Student: The target is a phosphoribosyltransferase from the Terrabacteria group: MKLLSEEEIGFKDKKIFKLSWENFECFADVIVKDIMSNNLHLEEVCLLGTARGALPLLTYVSHQTGIRDISIMQLKMTDSDTPFDYGEVSVLLKSLRDEFTKFIVLEDIIYKGQTVGEIQKELKKENKKIVEIYSLVIDEGYDNKLITIPIKSVSIIEKEKWVIFPWENNEINYNNDLNL

The starting nanobody, numbered sequentially, is: QVQLQESGGGLVQAGGSLRLSCAASGHTDIIKMYGWFRQAPGKEREFVGAIRWRSGSTSYADSVKDRFTISRDNAKNTVYLEMNNLKPEDTAVYYCAASRFYDGLGDIEGGADYWGQGTQVTVSS

Tutor: All structures and binding effects here are computed estimates, untested by experiment.

Student: What does F101R do to the nanobody?

Tutor: F101, in CDR3, packs against target V30, D34, Y134 and K152 through V154. With arginine, predicted binding is much weaker, and no reliable pose emerges. A flexible, charged chain probably cannot replace a nonpolar ring there, even with target D34 nearby.

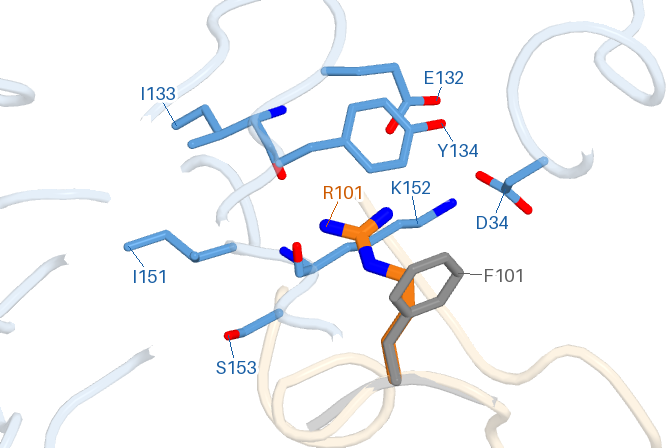
F101R laid onto the earlier pose near target D34, Y134 and K152, with the old side chain gray, the new one orange and target residues blue. Dashes in these pictures mark polar contacts in a single prediction; the text counts only contacts that most of the models share.

Student: How about Y102I+G104A, also in CDR3?

Tutor: Y102 makes a backbone-to-backbone hydrogen bond with target S153 and lies against V154, S155 and I156. G104 bonds likewise with target I151. The mutant is predicted to bind far more weakly and has no dependable pose. Either change could disturb this backbone pairing.

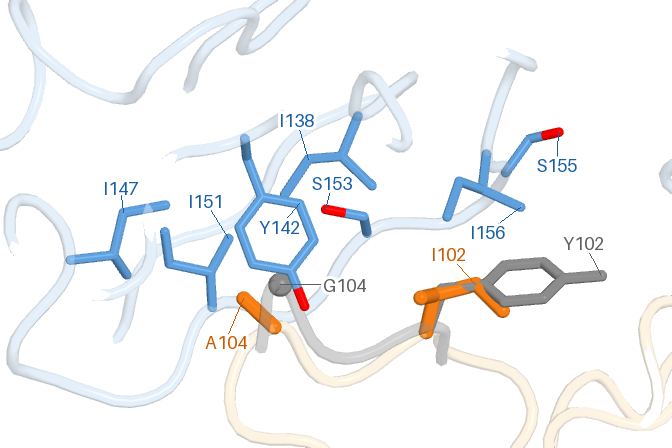
Y102I+G104A with target I151, S153, S155 and I156.

Student: And I30T, in CDR1?

Tutor: The binder's I30 has no steady contact with the target. Predicted binding is essentially unchanged. Threonine makes no lasting contact either, which likely explains the indifference.

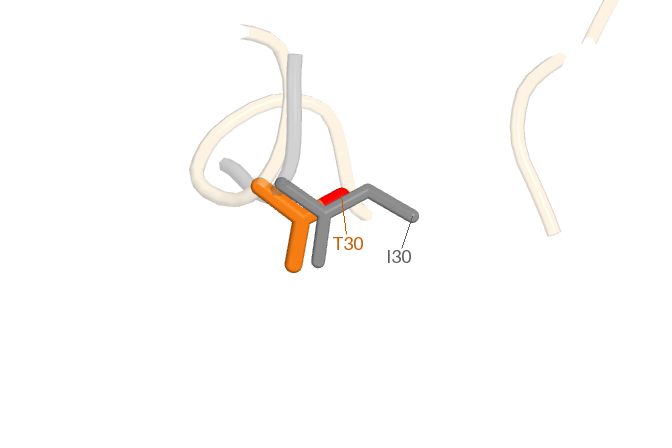
I30T, with no target residue close enough to draw.

Student: What if the ring gains a hydroxyl, with F101Y?

Tutor: F101 still occupies the patch around target V30, Y134 and V154. This mutant is predicted to bind much more weakly, with no trustworthy placement. The site may lack room for the hydroxyl, or bury it without a hydrogen-bond partner.

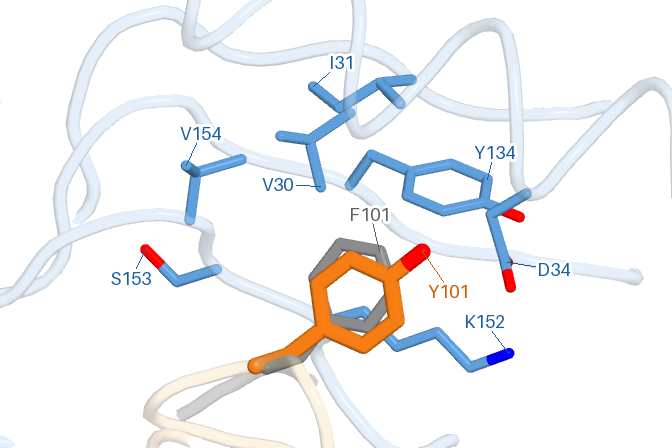
F101Y laid onto the earlier pose, among target V30, D34, Y134 and V154.

Student: What comes of D103G+G110L?

Tutor: In CDR3, D103 only grazes target I151, and G110 grazes target P150 and K152. Predicted binding is stronger, so this becomes the working design. L110 packs on target P150, while G103 brushes I138 and I151. Binder R52, in CDR2, gains a hydrogen bond to the target's E140 backbone, and binder L105 leaves target Y142 and D143. The added packing could help, as could removing a charge beside nonpolar residues, but the pair doesn't separate them.

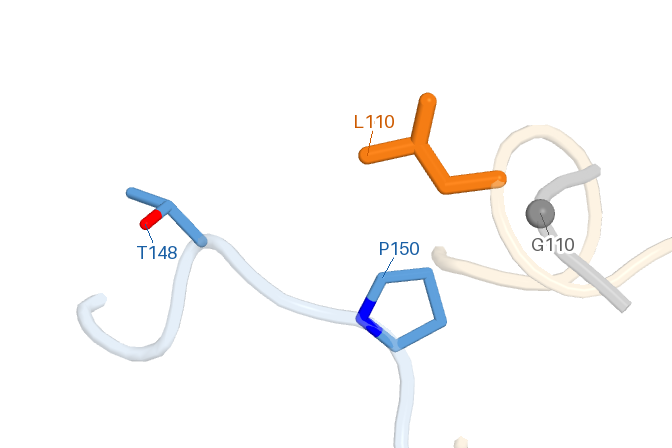
G110L with target T148 and P150.

Student: From there, what about F101I+L110M?

Tutor: F101 sits in its patch by target V30 and V154, and L110 rests on target P150. Predicted binding is far weaker, and the binder cannot be placed with confidence. Given the earlier mutants, I suspect the lost ring, though methionine may contribute.

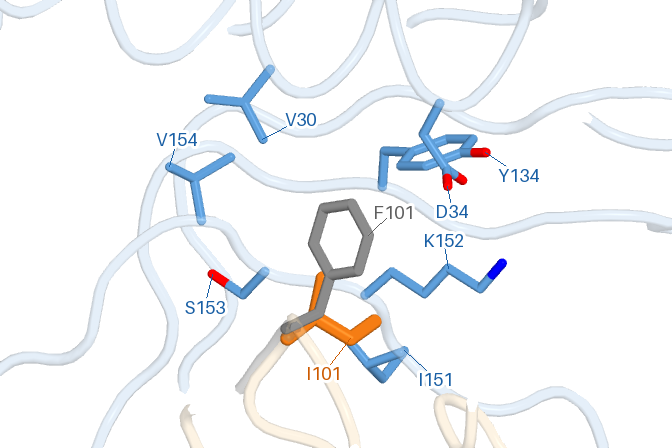
F101I laid onto the earlier pose, beside target V30, Y134 and V154.

Student: And Y102V+L110F?

Tutor: Y102 lies along target S153 through I156, with L110 on target P150. The pair is predicted to bind much more weakly. Yet V102 keeps the backbone bond and touches target S153, S155 and I156, though no longer V154, and F110 still meets P150. Binder K32 and D107 even gain bonds to the backbone of target V154 and I151, respectively. Valine may cover the strand less well, but these contacts don't explain so large a loss.

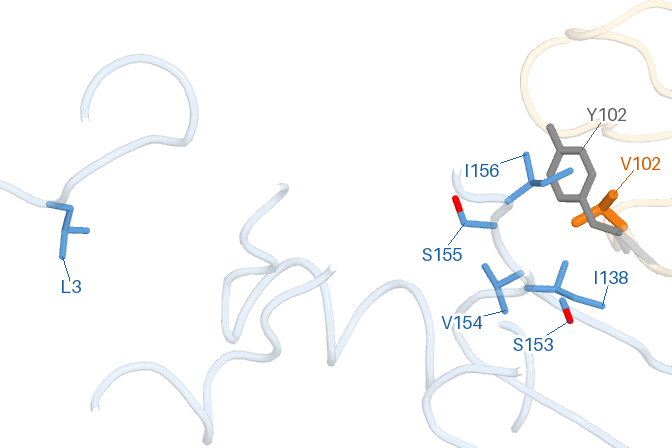
Y102V with target I138 and S153 through I156.

Student: What happens with G103T?

Tutor: G103 makes only glancing contact with target I138 and I151. The mutant is predicted to bind more tightly and becomes the working design. T103 hydrogen-bonds to the target's I151 backbone. That bond may help, and replacing glycine may also steady the loop.

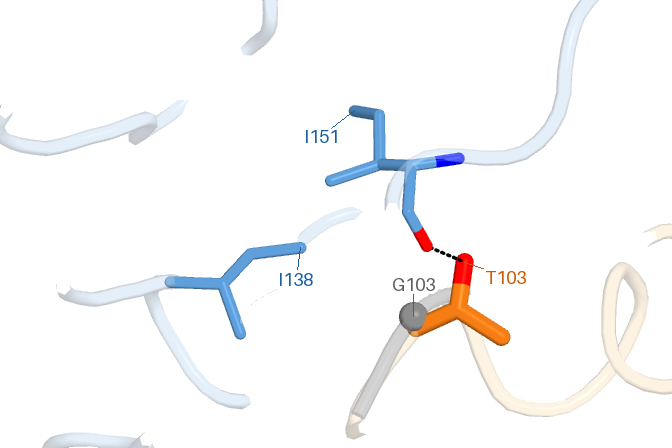
G103T with target I138 and I151.

Student: How does M33Q+L105F fare?

Tutor: Neither M33, in CDR1, nor L105, in CDR3, has a steady target contact in the working design. Predicted binding stays about level, so the pair is not kept. The new side chains also make no consistent contact, although binder D107 now packs on target P150. The changes could each be neutral, or could cancel.

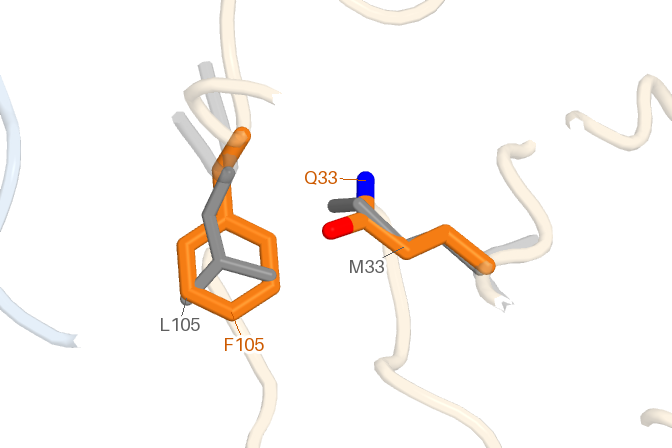
M33Q+L105F, with no target residue near enough to show.

Student: What about reversing a CDR3 charge with D107K?

Tutor: D107 just brushes target Y142. With lysine, predicted binding is much weaker. K107 finds no steady partner, and binder L110 loses its packing on target P150. The aspartate may support the loop's shape, or a positive charge may be unwelcome near target K152. Its slight direct contact alone doesn't account for the result.

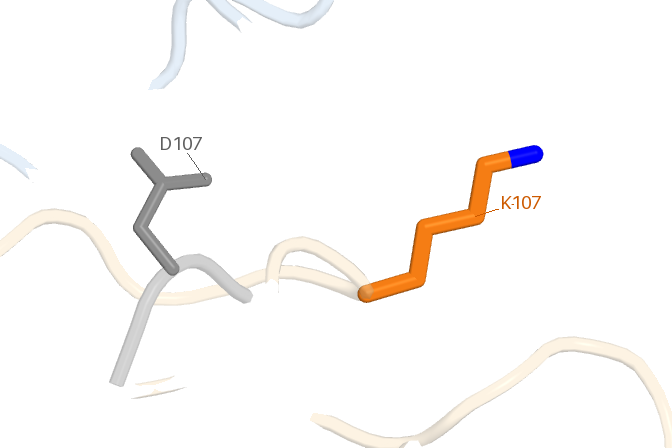
D107K with the old binder laid onto the new pose and no target residue in drawing range.

Student: And L105F by itself?

Tutor: L105 still has no lasting contact with the target. Predicted binding is stronger, and the working design takes on F105. The ring makes no steady contact either, but binder D107 again settles on target P150. The benefit may be indirect, through loop shape. M33Q may have offset it earlier, and since the D107 contact appears in both mutants, that contact cannot be the whole explanation.

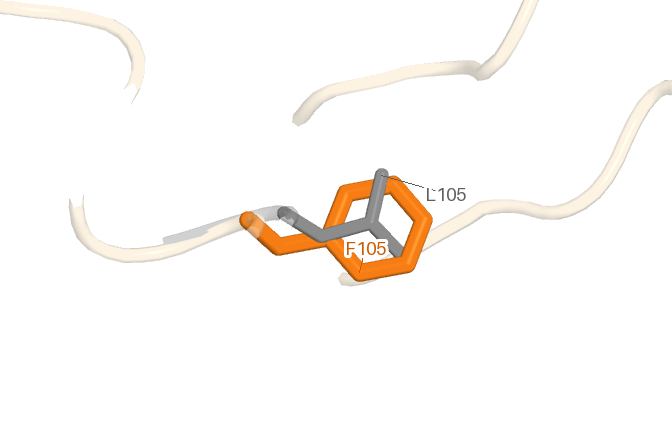
L105F, with no target residue close enough to appear.

Student: What does a larger ring do, in Y102W?

Tutor: Y102 pairs with the backbone of target S153 and covers V154 through I156. Tryptophan is predicted to bind far more weakly. It retains the backbone bond and packs on target S153, S155 and I156, but loses V154, while binder S57 gains a hydrogen bond to target E140. The bulkier ring may shift how the loop sits, so being aromatic seems insufficient.

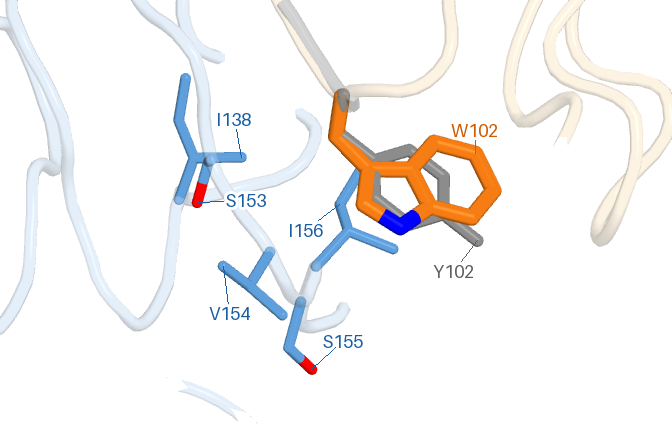
Y102W with target I138, V154, S155 and I156.

Student: How about T103L?

Tutor: T103 has that hydrogen bond to the target's I151 backbone. The mutant is predicted to bind about as tightly, and threonine stays. L103 trades the bond for packing on target K152, and binder D107 touches and hydrogen-bonds to target N144. The threonine bond therefore looks replaceable, perhaps because these contacts compensate.

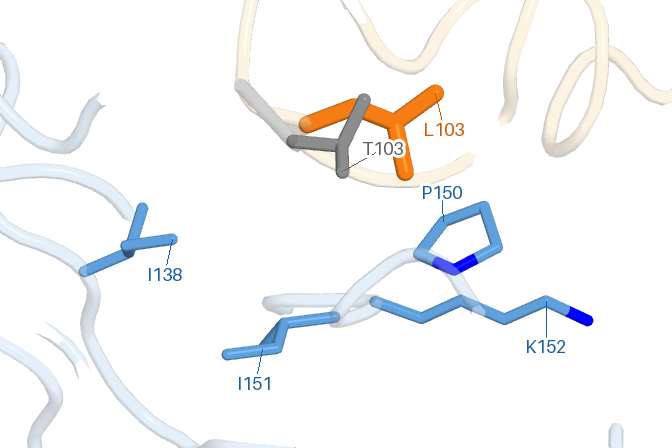
T103L with target I138, I151 and K152.

Student: What if L110G restores the original glycine?

Tutor: L110 packs against target P150. There is little difference in predicted binding, and leucine is retained. G110 hardly reaches the proline, so that packing seems dispensable here. This hints that removing D103 mattered more in the earlier pair, although the loop has changed since.

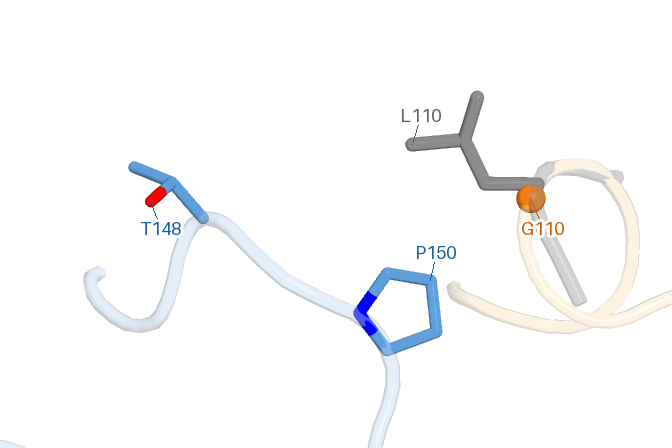
L110G with target T148 and P150.

Student: And Y102I without a second change?

Tutor: Y102 again starts out along target S153 through I156. Predicted binding is much weaker. I102 keeps the backbone bond and touches target I138, S155 and I156, but not V154, and binder R52 stops packing on target E140. A branched aliphatic chain apparently cannot stand in for the flat ring. This change could thus have been enough to harm Y102I+G104A, which leaves the effect of G104A unknown.

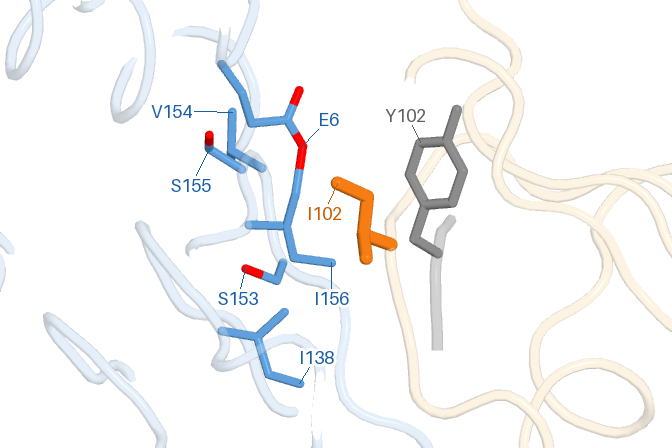
Y102I with target I138 and S153 through I156.

Student: What about F101I alone?

Tutor: In the working design, F101 contacts target V30, D34 and K152 through V154. The mutant is predicted to bind far more weakly, and no convincing pose is found. So the loss needs no help from L110M. Isoleucine is nonpolar too, which suggests the site depends on phenylalanine's size and shape.

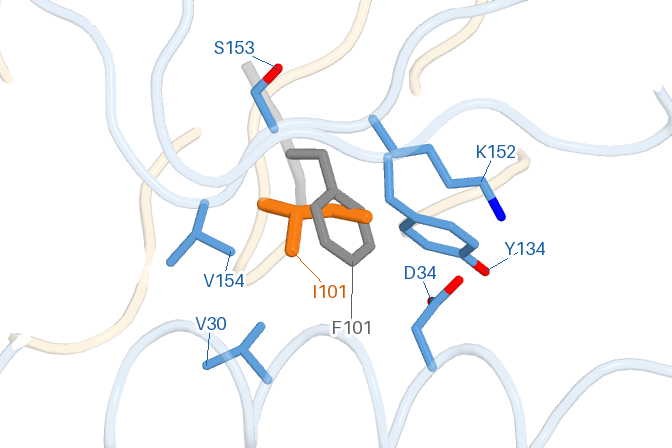
F101I with target V30, D34, Y134 and V154.

Student: How does a small polar residue do, as in Y102N?

Tutor: The tyrosine ring lies over target V154 through I156, beside the backbone bond to S153. Predicted binding is weaker, though less severely than with tryptophan or isoleucine. N102 keeps that bond, packs on target S153 and I156, and adds a hydrogen bond to the V154 backbone. Binder S55 and S57 bond to target E140, but binder F101 loses target V154. The polar contacts may partly make up for the missing ring.

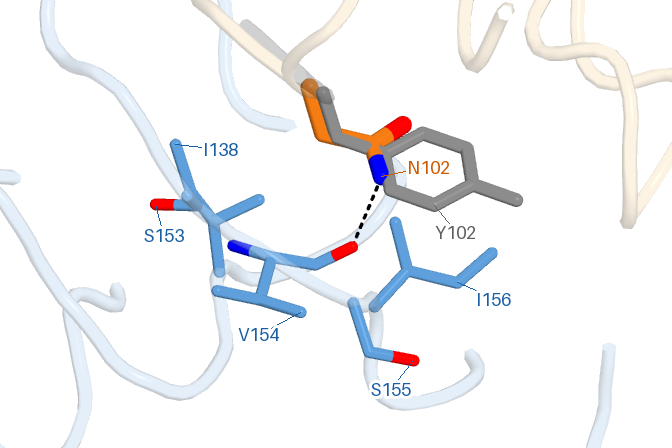
Y102N with target S153, V154 and I156.

Student: And F101H?

Tutor: F101 spans target V30, D34 and K152 through V154. With histidine, predicted binding is much weaker. H101 packs only on target K152. Binder R100 also moves away from that like-charged lysine, but any relief is evidently too little. A smaller, more polar ring probably fills the site poorly.

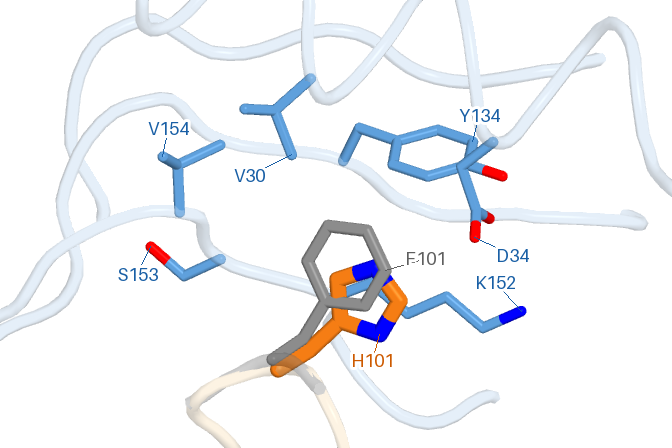
F101H with target V30, D34, K152 and V154.

Student: Which design comes out best overall?

Tutor: The working design with D103T+L105F+G110L relative to the start. It is predicted to bind much more tightly than the starting nanobody, with a confidently modeled interface.

Its sequence is: QVQLQESGGGLVQAGGSLRLSCAASGHTDIIKMYGWFRQAPGKEREFVGAIRWRSGSTSYADSVKDRFTISRDNAKNTVYLEMNNLKPEDTAVYYCAASRFYTGFGDIELGADYWGQGTQVTVSS

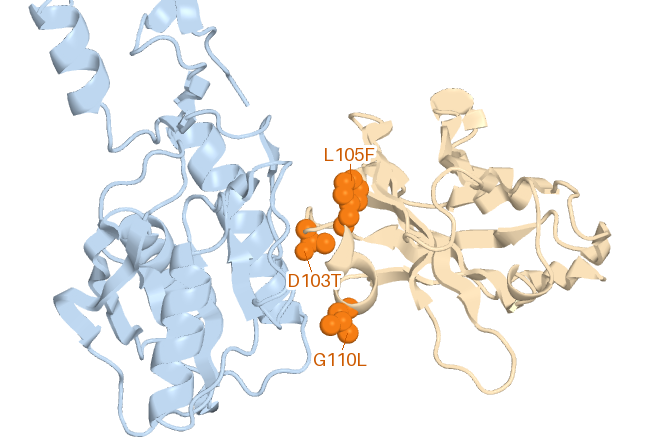
The final complex, with the target pale blue, the binder pale orange and side chains that differ from the start as orange spheres.

Student: What does this target want from a binder?

Tutor: The predictions favor a CDR3 running along target I151 through I156, anchored by two particular rings. Binder position 101 needs phenylalanine against target V30, D34 and K152 through V154; arginine, tyrosine, isoleucine and histidine all bring much weaker predicted binding. Position 102 favors tyrosine over target V154 through I156. Its backbone bond to target S153 is not enough, since several poorer replacements keep it.

Beside these anchors, binder position 103 suits threonine or leucine. Phenylalanine is favored at 105, apparently indirectly, while 110 accepts leucine or glycine. Binder R100 forms a salt bridge with target D34, and binder R52 contacts target E140 and I156, though neither arginine is varied here.

The predictions argue against replacing either anchor ring, even with a close relative, and against lysine in place of the binder's D107.